The target is a sensor histidine kinase from Actinomycetes.

Target sequence: DTLVPGTAAEHVVAVLREALSNVVRHSHATRAEVSVEVAAGGLTLLVSDNGVGLGEGGRRSGLRNIEERAGRLGGSVELESAEEGGTRLHWRIPL

Starting binder sequence: HIIITLLEKAKDGSLEVWRLVDPNTGFEVIVAARYVPHKSPKINRELKREMLKTLTGMIPVAVEFLPSLNN

In silico complex, binder last:
């Protein structure tokens, strides 16, 4: 059994590239955290930063692409401001 | 140019943690990869390799957009 099919790496990289670009362009962060968990039920990617959160009217480039990719794979995405400050993106797909 | 440090690695392959740092600006990314025990660690290694490759390419771009790090 393979828990991470070959195309899963390409999807994770595409989402990571979009998510990190948003951190760089919009958060004033000095640090980001990336977490991936691969389990029998699916793959979870978490990207967070220590910058400003989702300010009013803030730009969210790439979020539509991230959402569409999750939808094509039967998964989901959530983006929120963290309580400590910064932004947290939760991207999940079934495997 | 990007400094990659292995912070933690479980012997059974279930967890690896890295720190990637641009030493000129101090911008850093902490990467944690957690896997359920697998029959094929080669696939997990491929995911790890592609993620680290992507992050090292992105961190230099991030420096250009973080002027507050220059003080």
């Amino acid at each position: 059994d393979t828990l991470v099919p070959g195309t899963a790496a390409e999807h994770v990289v595409a989402v990571l590239r979009e998510a990190l670009s948003n951190v760089v362009r919009h958060s004033h962060a000095t640090r980001a955290e990336v977490s991936v968990e691969v389990a029998a039920g699916g793959l979870t990617l978490l990207v967070s930063d220590n910058g400003v959160g989702l300010g009013e009217g803030g730009r969210r480039s790439g979020l539509r692409n991230i959402e569409e990719r999750a939808g094509r794979l039967g998964g989901s995405v959530e983006l929120e401001s963290a309580e400590e400050g910064g932004t947290r993106l939760h991207w999940r797909i079934p495997l | 140019h990007i400094i990659i440090t292995l912070l933690e690695k479980a012997k059974d392959g279930s967890l690896e943690v890295w720190r990637l740092v641009d030493p000129n600006t101090g911008f850093e990314v902490i990467v944690a990869a957690r896997y359920v025990p697998h029959k094929s660690p080669k696939i997990n290694r491929e995911l790890k390799r592609e993620m680290l490759k992507t992050l090292t390419g992105m961190i230099p771009v991030a420096v250009e957009f973080l002027p507050s790090l220059n003080n």

All structures and binding effects described here came from prediction rather than measurement.

## Variant 1: Asp22→Asn

Asp22, on the binder's second strand, had no lasting contact with the target. Note on Asp22→Asn: predicted binding stayed put. Asn22 made no contact either, so removing this charge probably mattered little to the interface. The starting design remained the baseline, the best design so far.

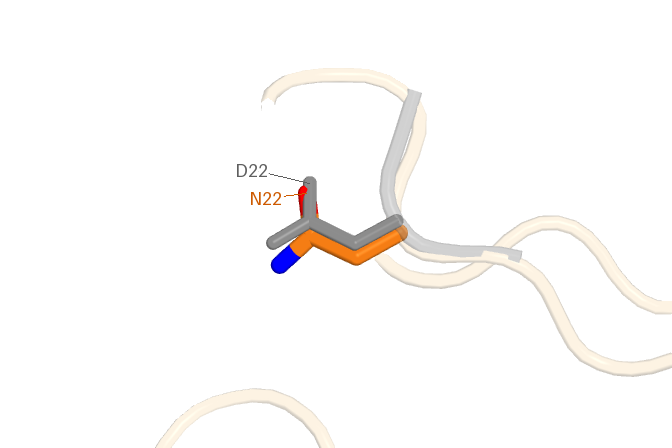
Asp22→Asn, with no target residue near enough to draw; close-ups show old side chains in gray, new ones in orange and target residues in blue. Here and below, any dashes link polar atoms that lie close in one sampled model; the text counts only contacts that most of the models share.

## Variant 2: His38→Lys + Leu66→Tyr

The binder's loop residue His38 had no steady partner, and Leu66 in its helix grazed target Ala29. His38→Lys + Leu66→Tyr yielded a binder predicted to grip about as firmly as the baseline. Neither new side chain held a contact, although binder Glu46 now packed against target Ala9. The pair was not kept.

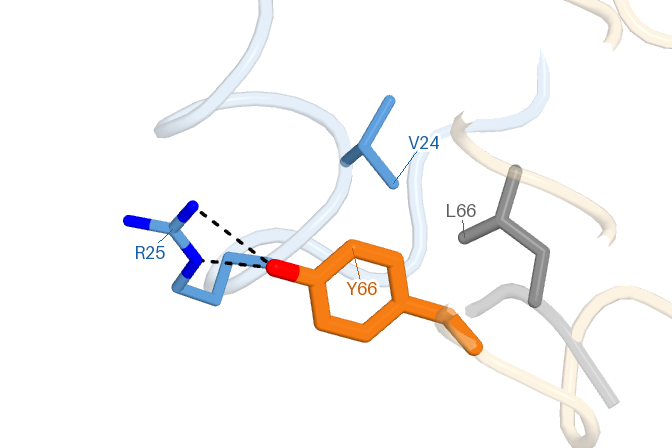
Leu66→Tyr near target Val24 and Arg25, with the old binder laid onto the new pose.

## Variant 3: Ala33→Glu

Ala33, on the binder's third strand, only brushed target Val36. In the Ala33→Glu variant, predicted recognition of the target about equaled the baseline's. Glu33 stayed just as peripheral, which may explain why its charge was tolerated. Binder Leu66 picked up target Val24, but the baseline stood.

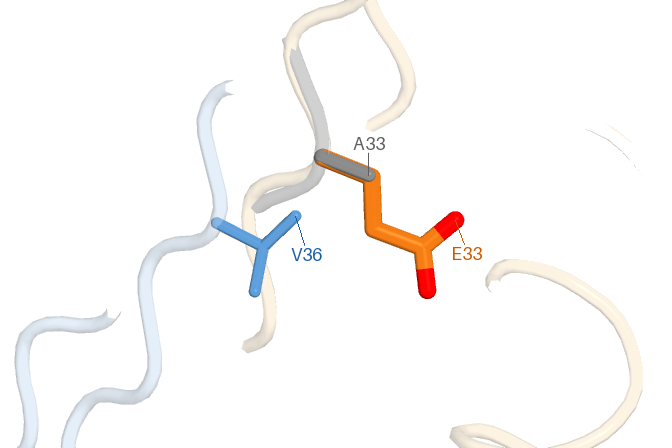
Ala33→Glu beside target Val36.

## Variant 4: Tyr35→Trp + His38→Phe

Binder Tyr35 rested on target Val38, while binder His38 had no stable contact. These mutations together spared predicted affinity without raising it. Trp35 still lay on target Val38, Phe38 reached target Ala39 and Ala40, and binder Glu46 met target Ala9. Extra aromatic surface at this edge apparently offered little, and neither mutation was kept.

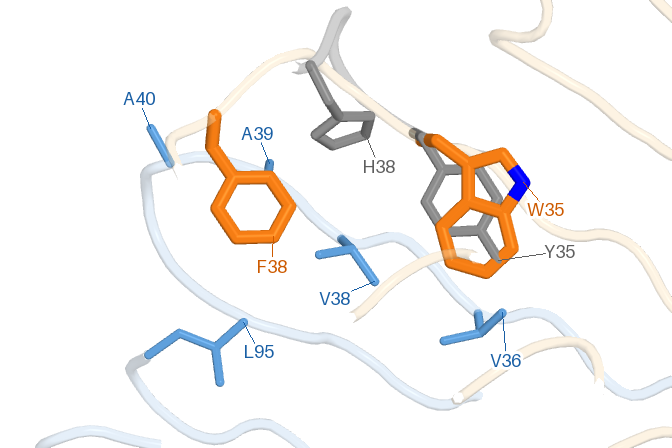
Tyr35→Trp + His38→Phe near target Val36, Val38, Ala39, Ala40 and Leu95, with the old binder laid onto the new pose.

## Variant 5: Met51→Ile

Met51, in the binder's helix, sat against target Val12, Leu16 and Val36. Predicted effect on affinity, Met51→Ile: essentially none. Ile51 touched the same residues, suggesting that this greasy patch accepted a branched side chain as readily as a flexible one. Met51 stayed.

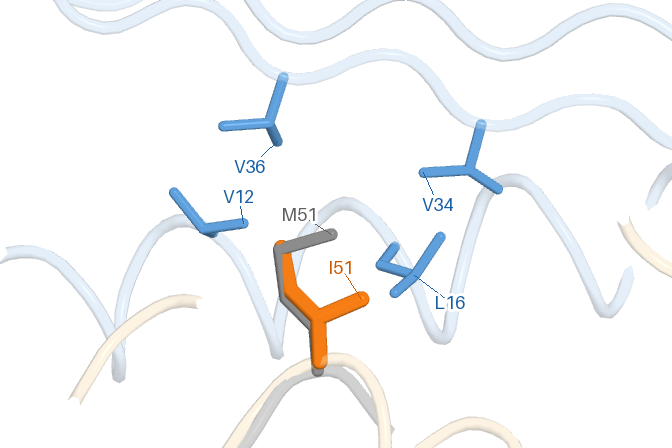
Met51→Ile among target Val12, Leu16, Val34 and Val36.

## Variant 6: Asn44→Ser

Asn44, early in the binder's helix, made glancing contact with target Val4. Note on Asn44→Ser: computed binding held about level. The shorter serine lost that contact, which had presumably contributed little. The baseline was unchanged.

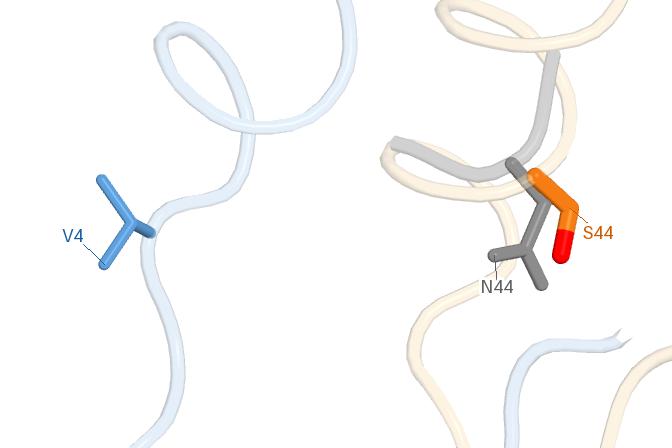
Asn44→Ser near target Val4.

## Variant 7: Phe27→Leu + Val31→Ser

On the binder's third strand, Phe27 covered target Ala29, Thr30 and Arg31, and Val31 skimmed target Val34. Phe27→Leu + Val31→Ser yielded a binder predicted to grip far less firmly than the baseline.

No reliable pose emerged, so new contacts could not be assigned. This strand paired with a target strand through backbone hydrogen bonds. Serine favors strands less than valine does and might have loosened that pairing, but losing the aromatic ring could also have mattered. Both mutations were discarded.

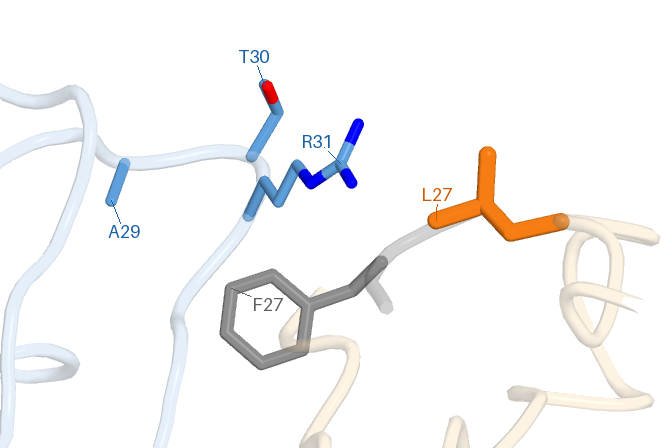
Phe27→Leu near target Ala29, Thr30 and Arg31, with the variant laid onto the earlier design's pose.

## Variant 8: Thr54→Leu

Thr54, in the binder's helix, leaned on Val13 and Arg17 of the target's helix. In the Thr54→Leu variant, modelled recognition was on a par with the baseline's. Leu54 kept those partners and added target Leu16, yet the extra nonpolar contact brought no evident gain. It was not adopted.

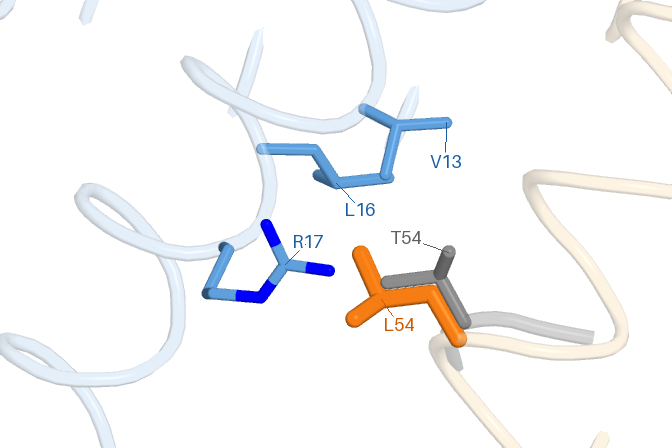
Thr54→Leu against target Val13, Leu16 and Arg17.

## Variant 9: Ile43→Lys

Ile43, near the start of the binder's helix, packed against target Val4. The Ile43→Lys mutation boosted predicted affinity and became part of the baseline.

Lys43 had no steady target contact, and the backbone hydrogen bond between binder Val36 and target Val38 disappeared, so the contacts did not explain the gain. Lysine suits solvent-exposed helix positions better than isoleucine, which was one possible reason.

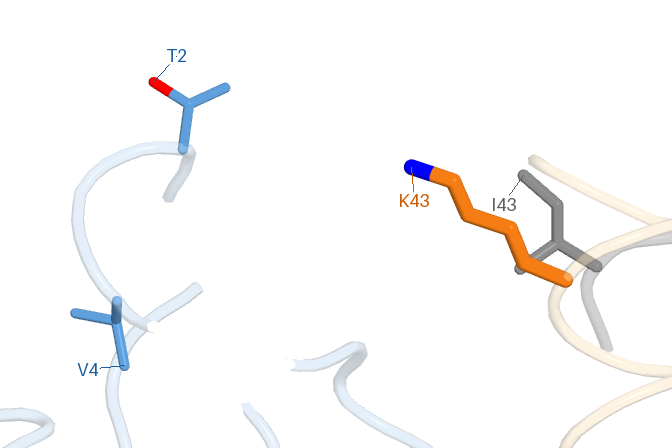
Ile43→Lys near target Thr2 and Val4.

## Variant 10: Met58→Leu

Binder Met58 lay along the target's helix at Arg17, Leu20 and Ser21. Expected effect on affinity, Met58→Leu: negligible against the new baseline. Leu58 retained target Arg17 and Leu20 but not Ser21, and binder Phe27 lost its packing on target Arg31. Leucine probably preserved the nonpolar contact that counted. Met58 was retained.

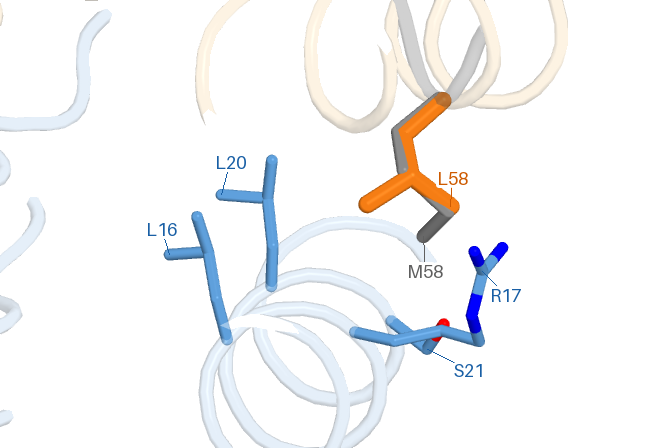
Met58→Leu beside target Leu16, Arg17, Leu20 and Ser21.

## Variant 11: Arg34→Met

Arg34, on the binder's third strand, formed backbone hydrogen bonds with target Val36 and Val38 and lay against target Glu37. Note on Arg34→Met: predicted binding went down sharply.

The complex could no longer be modelled with confidence. Methionine can make the same backbone bonds, so the side chain was the likely cause, perhaps because a positive charge suited the neighborhood of the acidic target Glu37. Arg34 stayed.

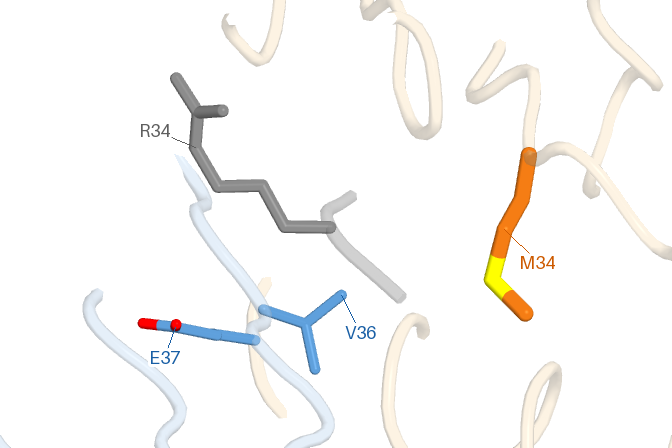
Arg34→Met near target Val36 and Glu37, with the variant laid onto the earlier design's pose.

## Variant 12: His1→Met + Pro67→Lys

Neither His1, at the binder's N-terminus, nor Pro67, late in its helix, had a steady target partner. His1→Met + Pro67→Lys yielded a binder predicted to grip more firmly than the baseline, and both mutations were carried forward.

The new residues made no lasting contacts either, but the pose shifted. Binder Arg34 gained a salt bridge to target Glu37, while binder Ile30 and Ala32 packed against target Glu33 and Ser35, respectively. Binder Val29 left target Ala32, and binder Leu47 moved from target Ala9 and Val12 to target Val38 and Ala39.

Proline lacks the backbone NH that a helix uses for hydrogen bonding, so replacing it may have let the helix settle differently. Neither mutation was tried alone, however, so the credit could not be divided.

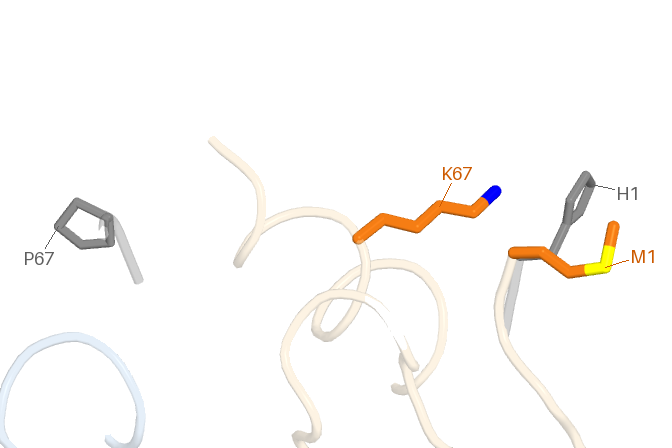
His1→Met + Pro67→Lys, with no target residue near enough to draw.

## Variant 13: His38→Leu + Glu64→Gln

In the new baseline, binder His38 brushed target Ala40, and binder Glu64 formed a salt bridge with target Arg17. In the His38→Leu + Glu64→Gln variant, predicted recognition was about unchanged. Leu38 still grazed target Ala40, Gln64 only skimmed target Arg17, and binder Leu47 lost target Val38. The salt bridge seemed dispensable, perhaps because water competed for its charges. The pair was set aside.

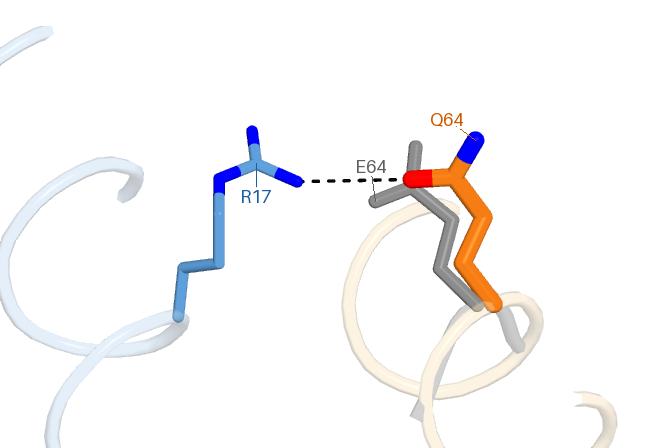
Glu64→Gln beside target Arg17.

## Variant 14: Thr54→Leu

Since the pose had shifted, binder Thr54 now faced target Val12 and Val36. The Thr54→Leu mutation left computed affinity about where it was. Leu54 kept both contacts and reached target Ala9 and Leu43 as well. In either pose, then, added bulk here seemed to fit without helping, and threonine remained.

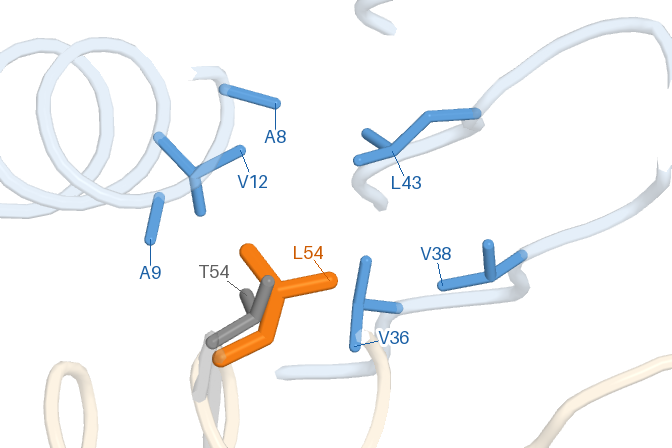
Thr54→Leu among target Ala8, Ala9, Val12, Val36, Val38 and Leu43.

## Variant 15: Arg34→Leu + Lys53→Leu

Binder Arg34 had its backbone bonds to target Val36 and Val38 and its salt bridge to target Glu37, while Lys53 in the binder's helix rested on target Ala9. Predicted effect on affinity, Arg34→Leu + Lys53→Leu: strongly detrimental.

Leu34 kept the backbone bonds and still touched target Glu37, but could not pair with its charge. Leu53 had no steady contact. The pose shifted, restoring older contacts of binder Val29 and Leu47 while separating binder Phe27, Ile30 and Val36 from target Arg31, Glu33 and Glu37, respectively.

Given the result for Arg34→Met, losing the arginine was the likelier cause, although Lys53→Leu could have contributed. The salt bridge was probably not the whole story, since arginine had mattered before that bridge appeared. Neither mutation was kept.

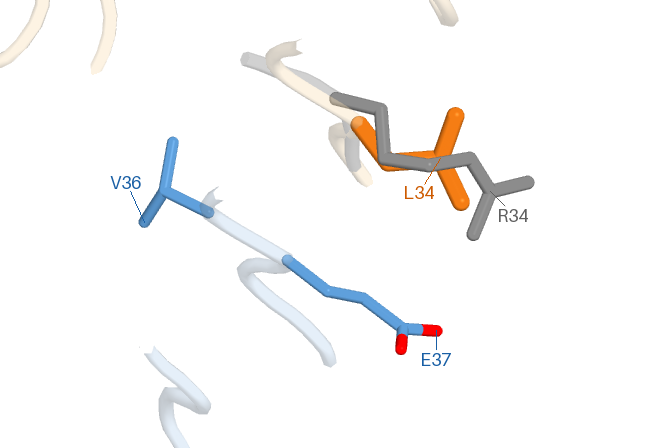
Arg34→Leu beside target Val36 and Glu37.

## Variant 16: Phe27→Met

Binder Phe27 still covered target Ala29, Thr30 and Arg31. Note on Phe27→Met: predicted binding scarcely moved. Met27 held the same contacts, so an aromatic ring appeared unnecessary. That cast some suspicion on Val31→Ser in variant 7, though leucine and the earlier baseline might have behaved differently. Phe27 stayed.

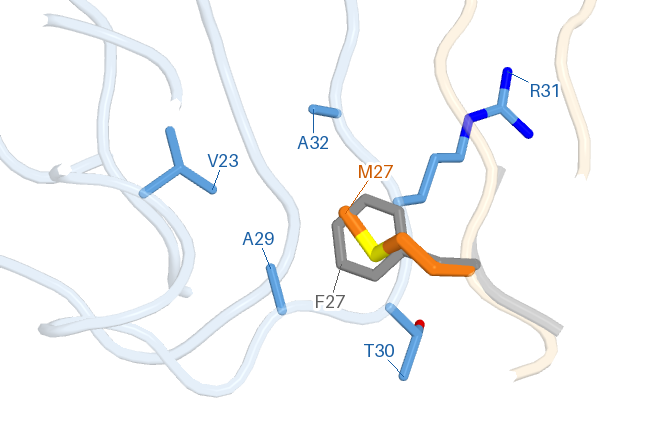
Phe27→Met near target Val23, Ala29, Thr30, Arg31 and Ala32.

## Variant 17: His38→Asp

Binder His38 lay at the fringe of the interface, just reaching target Ala40. His38→Asp yielded a binder expected to grip about as firmly as the baseline. Asp38 made the same faint contact, consistent with a loop position largely indifferent to charge. The baseline stood.

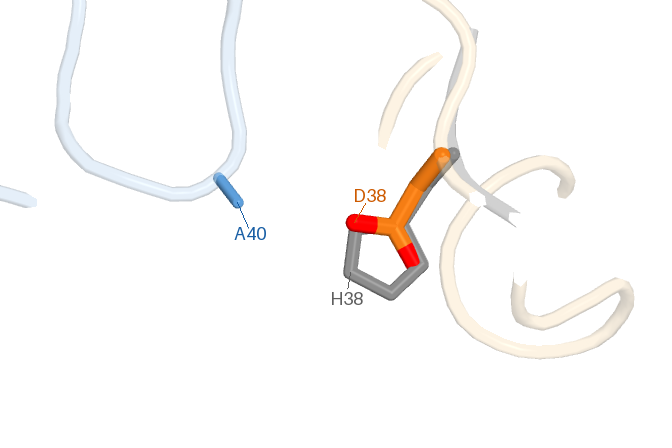
His38→Asp near target Ala40.

## Variant 18: Glu64→Asp

Glu64, in the binder's helix, was salt-bridged to target Arg17. In the Glu64→Asp variant, predicted recognition roughly matched the baseline's. Asp64, shorter by a methylene group, had no steady target contact. As with glutamine, breaking the bridge seemed to cost little. The mutation was not adopted.

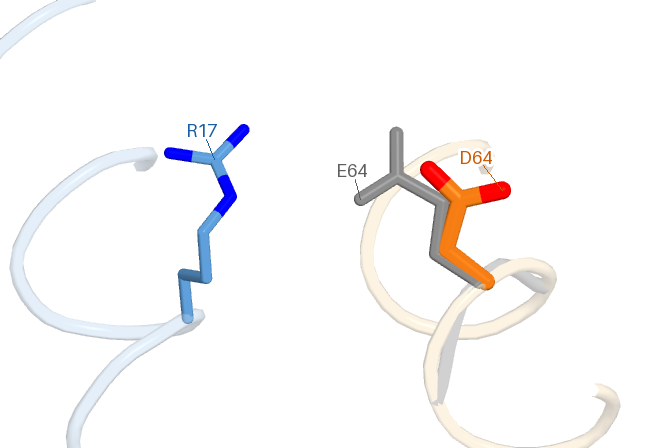
Glu64→Asp near target Arg17.

## Variant 19: His38→Asp + Pro60→Ser

Binder His38 grazed target Ala40, and Pro60 in the binder's helix had no steady partner. The two mutations together had little effect on predicted affinity. Asp38 remained marginal and Ser60 made no lasting contact, so removing a helix proline was evidently no guarantee of improvement. Neither was kept.

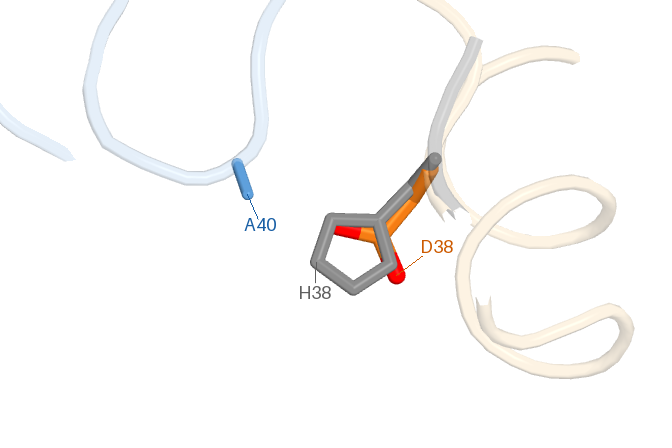
His38→Asp beside target Ala40.

## The final design and what the target favored

The best design was variant 12, which carried His1→Met + Ile43→Lys + Pro67→Lys. It was predicted to bind far better than the starting design, with a confidently modelled interface.

Final binder sequence: MIIITLLEKAKDGSLEVWRLVDPNTGFEVIVAARYVPHKSPKKNRELKREMLKTLTGMIPVAVEFLKSLNN

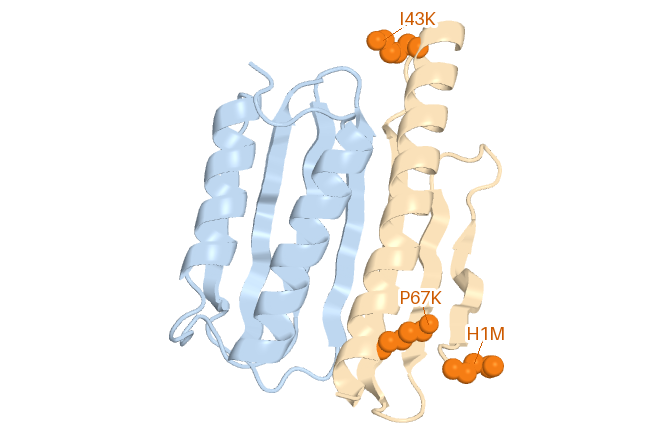
The final complex, with the target in pale blue, the binder in pale orange and side chains that differ from the start as orange spheres.

The predictions favored a binder that paired a strand with the target's strand. Binder Glu28, Ile30, Ala32, Arg34 and Val36 made backbone hydrogen bonds along target Thr30 to Val38. Binder Glu28 also formed a salt bridge with target Arg31, though it was never varied. The clearest side-chain preference was for arginine at binder position 34, beside target Glu37. At the strand's ends, phenylalanine or methionine served at position 27, and tyrosine or tryptophan at position 35.

The binder's helix supplied a mostly nonpolar face. Its Thr54, Met58, Val61 and Phe65 covered target Val12, Val13, Leu16, Leu20, Val24 and Val36, and its Leu47 lay on target Val38 and Ala39. Extra bulk at binder position 54 added nothing, position 38 accepted varied chemistry, and the salt bridge from position 64 appeared optional.

The modelled gains came from residues without steady target contacts: Lys43, and Met1 together with Lys67. The changes to avoid were a nonpolar replacement for binder Arg34 and the combination Phe27→Leu + Val31→Ser, both on the strand that paired with the target.